Interviewer: What surface does this nanobody cover on its target, the SpoIIAA-like protein from Desulfovibrionaceae?

Designer: A patch of helices and adjoining loops, where leucines and other hydrophobic side chains lie among several lysines. Every structure and outcome we discuss is a computational prediction, assessed at the interface, and none is a measurement.

Interviewer: The target sequence is: MIEMIEIAPKVLGLRINGKINEEDMEKMLSVCKAKMKDEERIAVYVEVEEIGGISFNALIEDLKFALPNLKRFSKKAVVSDIKWHEPLIKVGDKLFPSIEVRHYNQDQRAEALKWVQE

The starting binder is: QVQLQESGGGLVQPGGSLRLSCAASGFKARFALESWVRQAPGEGREWVSSIIPDGGTIWYADSVKGRFTIARDNVKNTLYLLMDSLKSDDTAVYYCAKLVYSDDGEVNLYWGQGTQVTVSS

The two are predicted to dock like this:
Amino acid sequence: MIEMIEIAPKVLGLRINGKINEEDMEKMLSVCKAKMKDEERIAVYVEVEEIGGISFNALIEDLKFALPNLKRFSKKAVVSDIKWHEPLIKVGDKLFPSIEVRHYNQDQRAEALKWVQE
Amino acid sequence: QVQLQESGGGLVQPGGSLRLSCAASGFKARFALESWVRQAPGEGREWVSSIIPDGGTIWYADSVKGRFTIARDNVKNTLYLLMDSLKSDDTAVYYCAKLVYSDDGEVNLYWGQGTQVTVSS
Repeated sequence: MIEMIEIAPKVLGLRINGKINEEDMEKMLSVCKAKMKDEERIAVYVEVEEIGGISFNALIEDLKFALPNLKRFSKKAVVSDIKWHEPLIKVGDKLFPSIEVRHYNQDQRAEALKWVQE
Repeated sequence: QVQLQESGGGLVQPGGSLRLSCAASGFKARFALESWVRQAPGEGREWVSSIIPDGGTIWYADSVKGRFTIARDNVKNTLYLLMDSLKSDDTAVYYCAKLVYSDDGEVNLYWGQGTQVTVSS
């Protein structure tokens, strides 16, 4: 499940809690595209409460959007107490290092929010 | 467990060509994404190219567009990078990376050991 978090016009805010399906992905991408109409560069803020995997079609939809738009993303904050070795968290860090990514624990949420709005 | 092995690197003159290969072993897996990533000495990693195996959707970094071609051989289940018009800036270790999708909805990123490409006169 993806819940959208309202933070700032330049910030795409997400909360992930369990499995991500196609409907979740379509909703997230719709919000991202709307922000991109008014902003050249977007920061991403992600809270991960529970990992439940992703549907194959949701993953493919995300990749087809993200890869041609890598330059539109400036930074990403990941807030989670889940260890940083988790596969979904590590994929973006390892494949696309041009985006500045920072990992925060839950007790550092305020610091993460400050950073993504800078 | 997935094991990836790159091959085809070597020493080449500027303007030359190489073909890199990435063979997979130990493998019954659904690939969501197959990629080439490179790392020059003393530098961070740089994404080079990616392909989605089922659709043939392909992307390149701006630094390699028009010079490099990513391809798959579906019979051999092998990933390739055809590199033409090589420049000194292309000198790096080239890694194959494959994103594997499992039945439980988990994704895992696997890396090869790397193959050295050196472009010098």

Numbering runs sequentially along each chain, without an antibody scheme. Where do the two meet at first?

Designer: Binder L33 in CDR1 and L99 in CDR3 rest against target L63. Each round is compared with the reference, the best design so far.

Interviewer: What happens with L33G in CDR1 and I52N in CDR2?

Designer: The modelled interface deteriorates sharply. Glycine removes the side chain that meets target L63, while binder I52 has no steady contact to lose. The variant cannot be placed reliably. Lost hydrophobic packing is a plausible cause, but either mutation could be responsible.

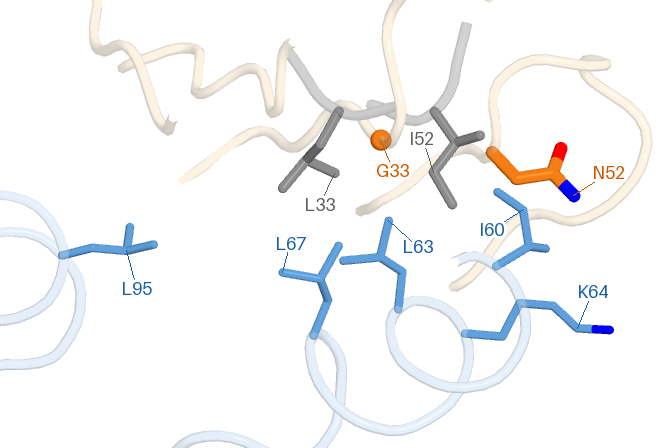
I52N and L33G near target I60, L63, K64, L67 and L95, with old side chains gray, new ones orange and target residues blue. Throughout, dashed lines are the polar contacts of just the one model drawn; some don't hold up in repeat predictions, and the text doesn't count them.

Interviewer: And Y101L, in CDR3?

Designer: The modelled interface deteriorates. The tyrosine has no consistent partner on the target, and with leucine the binder's position is uncertain, so the contacts do not explain this.

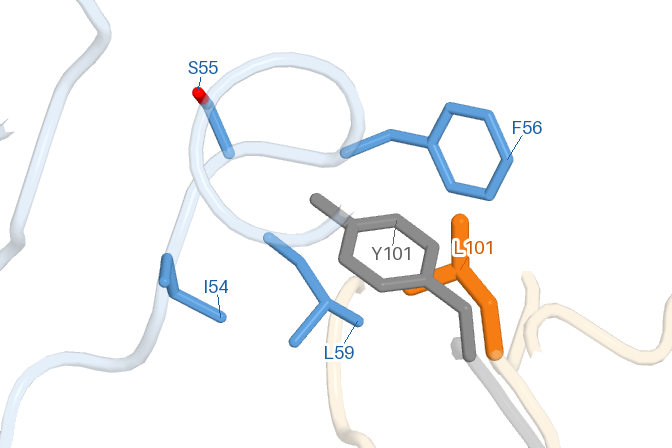
Y101L laid onto the reference pose, with target I54, S55, F56 and L59.

Interviewer: How does L33F fare?

Designer: It makes the modelled interface deteriorate. Leucine's contact with target L63 gives way to an unsettled pose. Phenylalanine is also hydrophobic, so size and shape may matter here.

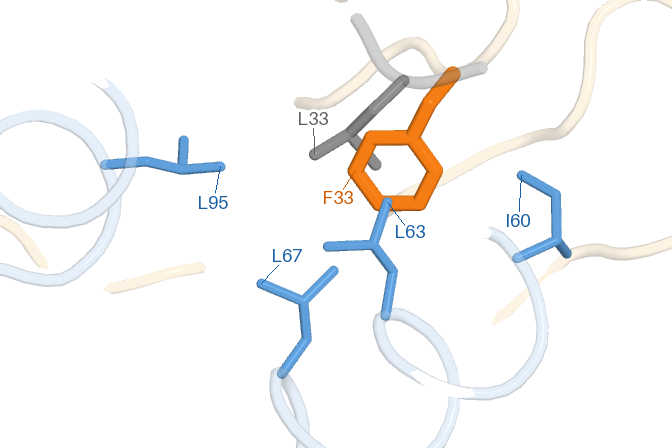
L33F beside target I60, L63, L67 and L95.

Interviewer: What about R30H in CDR1 with S50G in CDR2?

Designer: With that pair, the modelled interface deteriorates. Neither original residue steadily touches the target in this reference, and the variant has no dependable pose, leaving the cause open.

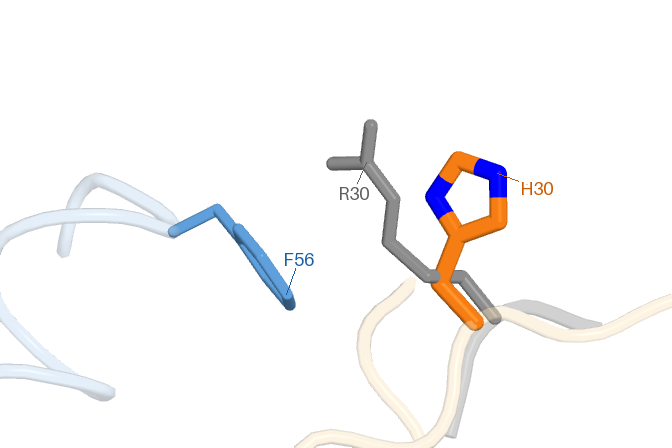
R30H near target F56.

Interviewer: What does Y101F do?

Designer: The modelled interface improves. Where tyrosine has no steady contact, phenylalanine lies against target I54, S55 and F56. Binder L109 also gains contact with target K94, and binder W111 with target L95. Only a hydroxyl is removed, and leucine fares poorly here, so I infer that the site suits an aromatic ring without a polar tip. Y101F is carried forward in the new reference.

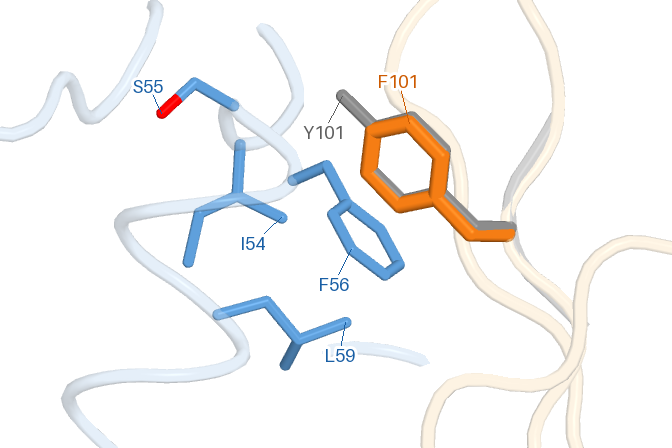
Y101F with target I54, S55, F56 and L59.

Interviewer: And G105Y, further along CDR3?

Designer: The modelled interface is essentially unchanged. Glycine's backbone hydrogen bonds to the backbone of target I54. Tyrosine instead leans on target K19, G53, I54 and S55, and binder F101 reaches target L59. The added packing may merely offset the hydrogen bond. The reference keeps glycine.

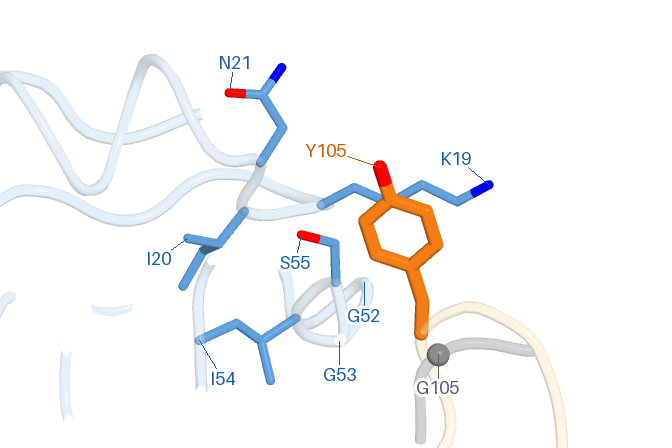
G105Y among target K19, I20, N21, G52, G53, I54 and S55.

Interviewer: What comes of R30G in CDR1 with L109E in CDR3?

Designer: A large deterioration of the modelled interface. In this reference, binder R30 lies against target F56, and binder L109 against target K94 and L95. The variant has no reliable placement. Glycine removes a side chain and glutamate puts charge where leucine packs, so either could be costly.

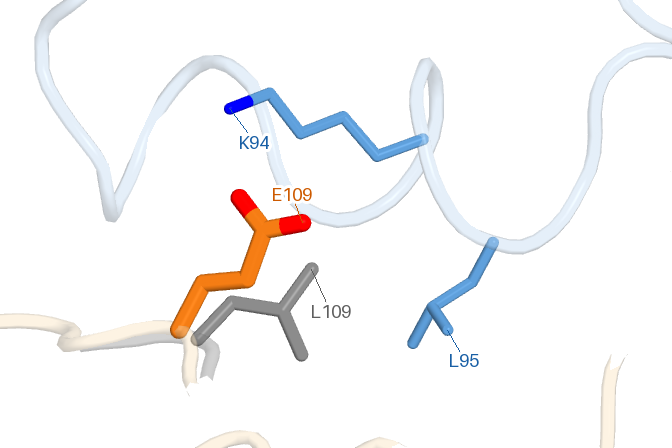
L109E laid onto the reference pose, with target K94 and L95.

Interviewer: And R30E alone?

Designer: The modelled interface deteriorates badly, with no convincing pose to replace the contact on target F56. Arginine's long chain and flat, positive tip generally suit an aromatic ring, and the shorter, negative glutamate is probably a poor substitute.

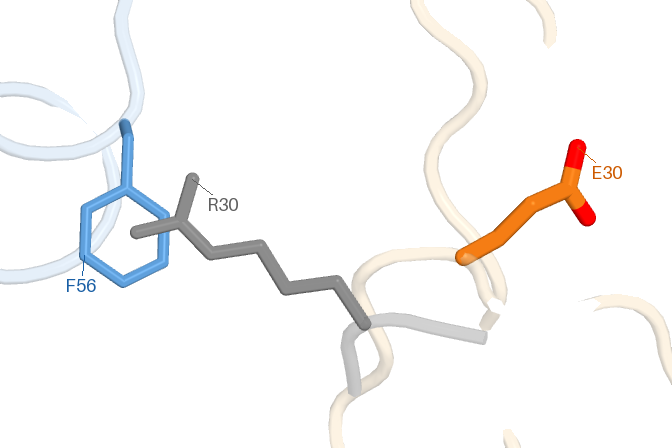
R30E beside target F56.

Interviewer: How about I52L in CDR2 together with V107Y in CDR3?

Designer: This round, the modelled interface deteriorates greatly. Binder I52 sits against target I60, L63 and K64, and binder V107 against target L88, but the variant's contacts are uncertain. Leucine moves a branch point and tyrosine adds bulk. Either might spoil a close fit, and this round cannot separate them.

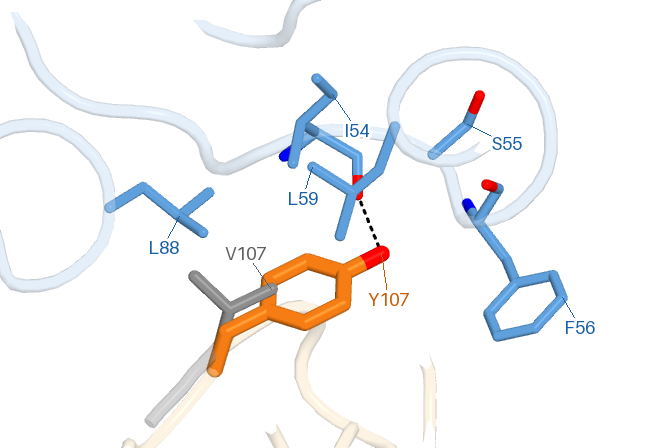
V107Y with target I54, S55, F56, L59 and L88.

Interviewer: What does R30A give?

Designer: A steep deterioration in the modelled interface. The binder no longer settles into a clear position, and alanine is probably too short to cover target F56 as arginine does. Since alanine is neutral, glutamate's negative charge is unlikely to be the whole explanation at this position.

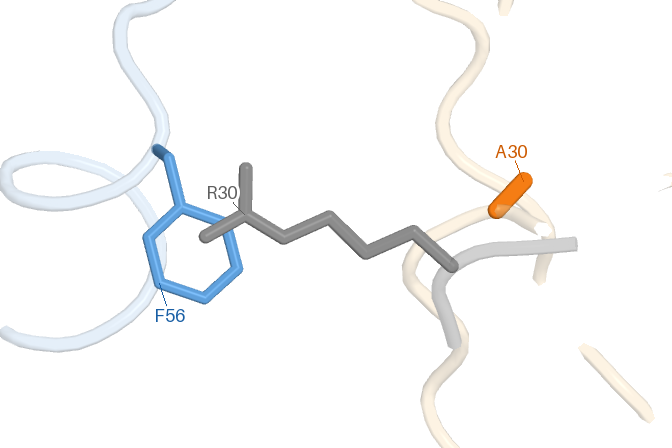
R30A near target F56.

Interviewer: And G55D in CDR2 with E106Q in CDR3?

Designer: Together they improve the modelled interface. Binder G55 has no steady contact, whereas D55 forms a salt bridge with target K64. Binder E106 also lacks a steady partner, while Q106 grazes target G52, G53 and E86. Binder D54 gains contact with target F56 too. The new charge pair may help, as may removing a negative charge near target E86, but neither mutation is isolated. Both join Y101F in the reference.

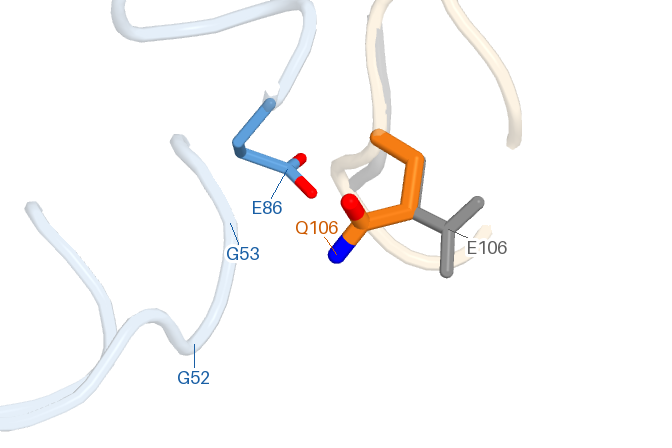
E106Q beside target G52, G53 and E86.

Interviewer: What happens with V107Y by itself?

Designer: The modelled interface deteriorates markedly. Valine meets target L88, while tyrosine spreads over target I54, L59, L88 and V91. Binder R45 gains contact with target K94, but binder L99 loses target L59. The ring may crowd out existing packing, so touching more of the target need not mean fitting it better.

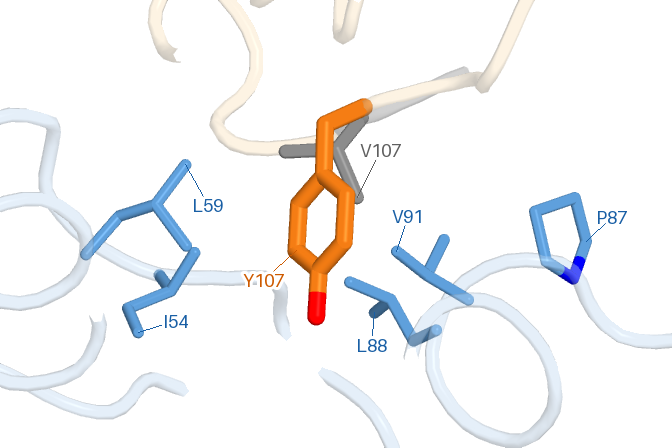
V107Y among target I54, L59, P87, L88 and V91.

Interviewer: What about S50A in CDR2 with L99D in CDR3?

Designer: The modelled interface deteriorates severely. Binder position 50 just brushes target L67 either way. Binder L99 rests on target L59 and V91, whereas aspartate forms a salt bridge with target K94. The pose shifts, and the binder's framework W47 loses target L67, L70 and F96. The salt bridge seems a poor trade for that packing, although S50A may contribute.

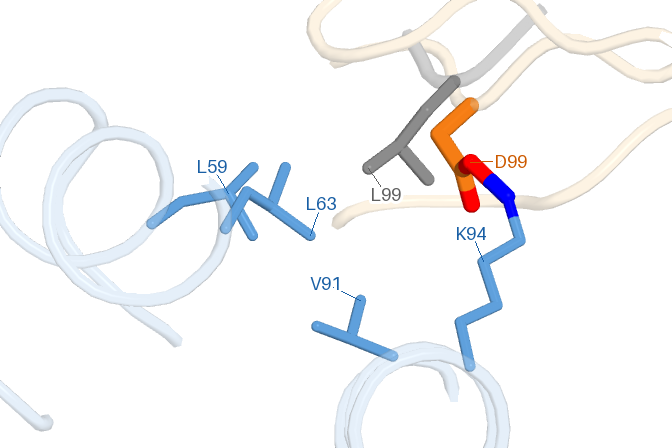
L99D with target L59, L63, V91 and K94.

Interviewer: And A32R in CDR1 with Q106L in CDR3?

Designer: Here the modelled interface deteriorates heavily. Binder A32 lightly touches target F56, L59, I60 and L63, and binder Q106 skims target G52, G53 and E86. No trustworthy pose emerges afterwards. Arginine may be too large and charged for its hydrophobic surroundings, or leucine may be ill suited beside target E86.

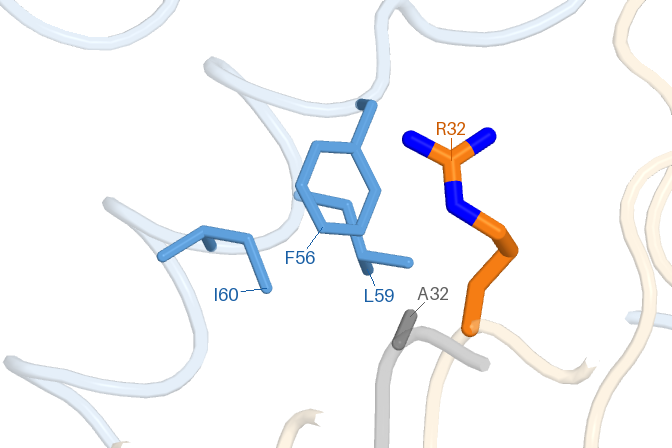
A32R near target F56, L59 and I60.

Interviewer: How does T57A, in CDR2, fare?

Designer: The modelled interface deteriorates by a wide margin. Threonine only grazes target K64, and the alanine variant cannot be positioned with confidence. So light a contact does not explain the result, though threonine might support the loop's shape.

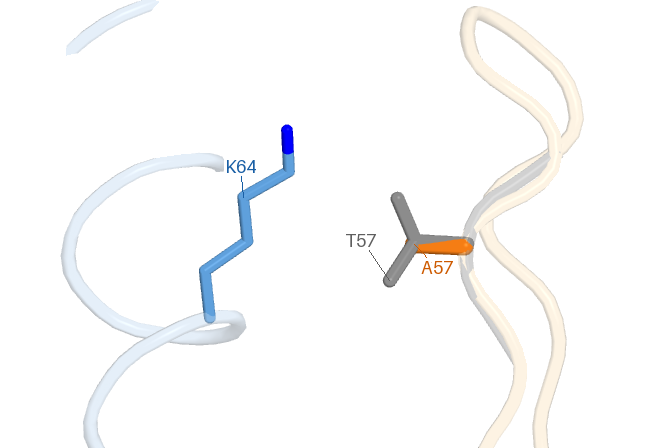
T57A laid onto the reference pose, with target K64.

Interviewer: And R30G on its own?

Designer: The modelled interface deteriorates sharply. Glycine has no side chain to lay against target F56, and the pose becomes uncertain. With the alanine and glutamate results, this suggests that arginine's contact matters.

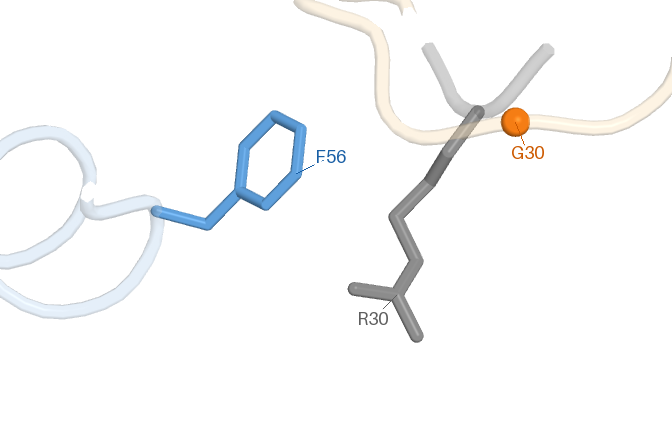
R30G beside target F56.

Interviewer: Which design comes out best overall?

Designer: The one carrying G55D, Y101F and E106Q. Its modelled interface improves greatly on the starting one, though the prediction is only moderately confident.

Its sequence is: QVQLQESGGGLVQPGGSLRLSCAASGFKARFALESWVRQAPGEGREWVSSIIPDDGTIWYADSVKGRFTIARDNVKNTLYLLMDSLKSDDTAVYYCAKLVFSDDGQVNLYWGQGTQVTVSS

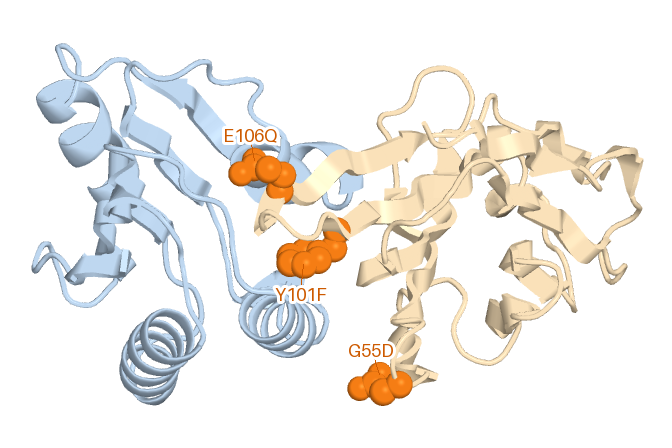
The whole final complex, with the target pale blue, the binder pale orange and the side chains from G55D, Y101F and E106Q as orange spheres.

Interviewer: So what does this target want from a binder?

Designer: The predictions favor closely fitted hydrophobic contact from CDR3. That means an aromatic ring without a hydroxyl at binder 101, against target I54, S55 and F56, and leucine at 99, against target L59 and V91. A compact valine at binder 107 meets target L88, while binder L109 and framework W111 cover target K94 and L95. Binder G105 supplies a backbone hydrogen bond, though tyrosine is tolerated there.

Elsewhere they favor keeping binder R30 on target F56 and binder L33 on target L63. Binder I52, W47 and W59 extend the packing across target I60, K64, L67, P68, L70 and F96. Acidic binder residues D55 and D62 pair with target K64 and K71 respectively, and a neutral glutamine at binder 106 sits near target E86.

The predictions argue against shortening binder R30, enlarging L33 or V107, putting leucine at 101, or trimming T57 to alanine. Less certainly, because those mutations come in pairs, they discourage charge at binder 32, 99 and 109. A salt bridge appears welcome where it adds to the hydrophobic packing, and costly where it displaces it.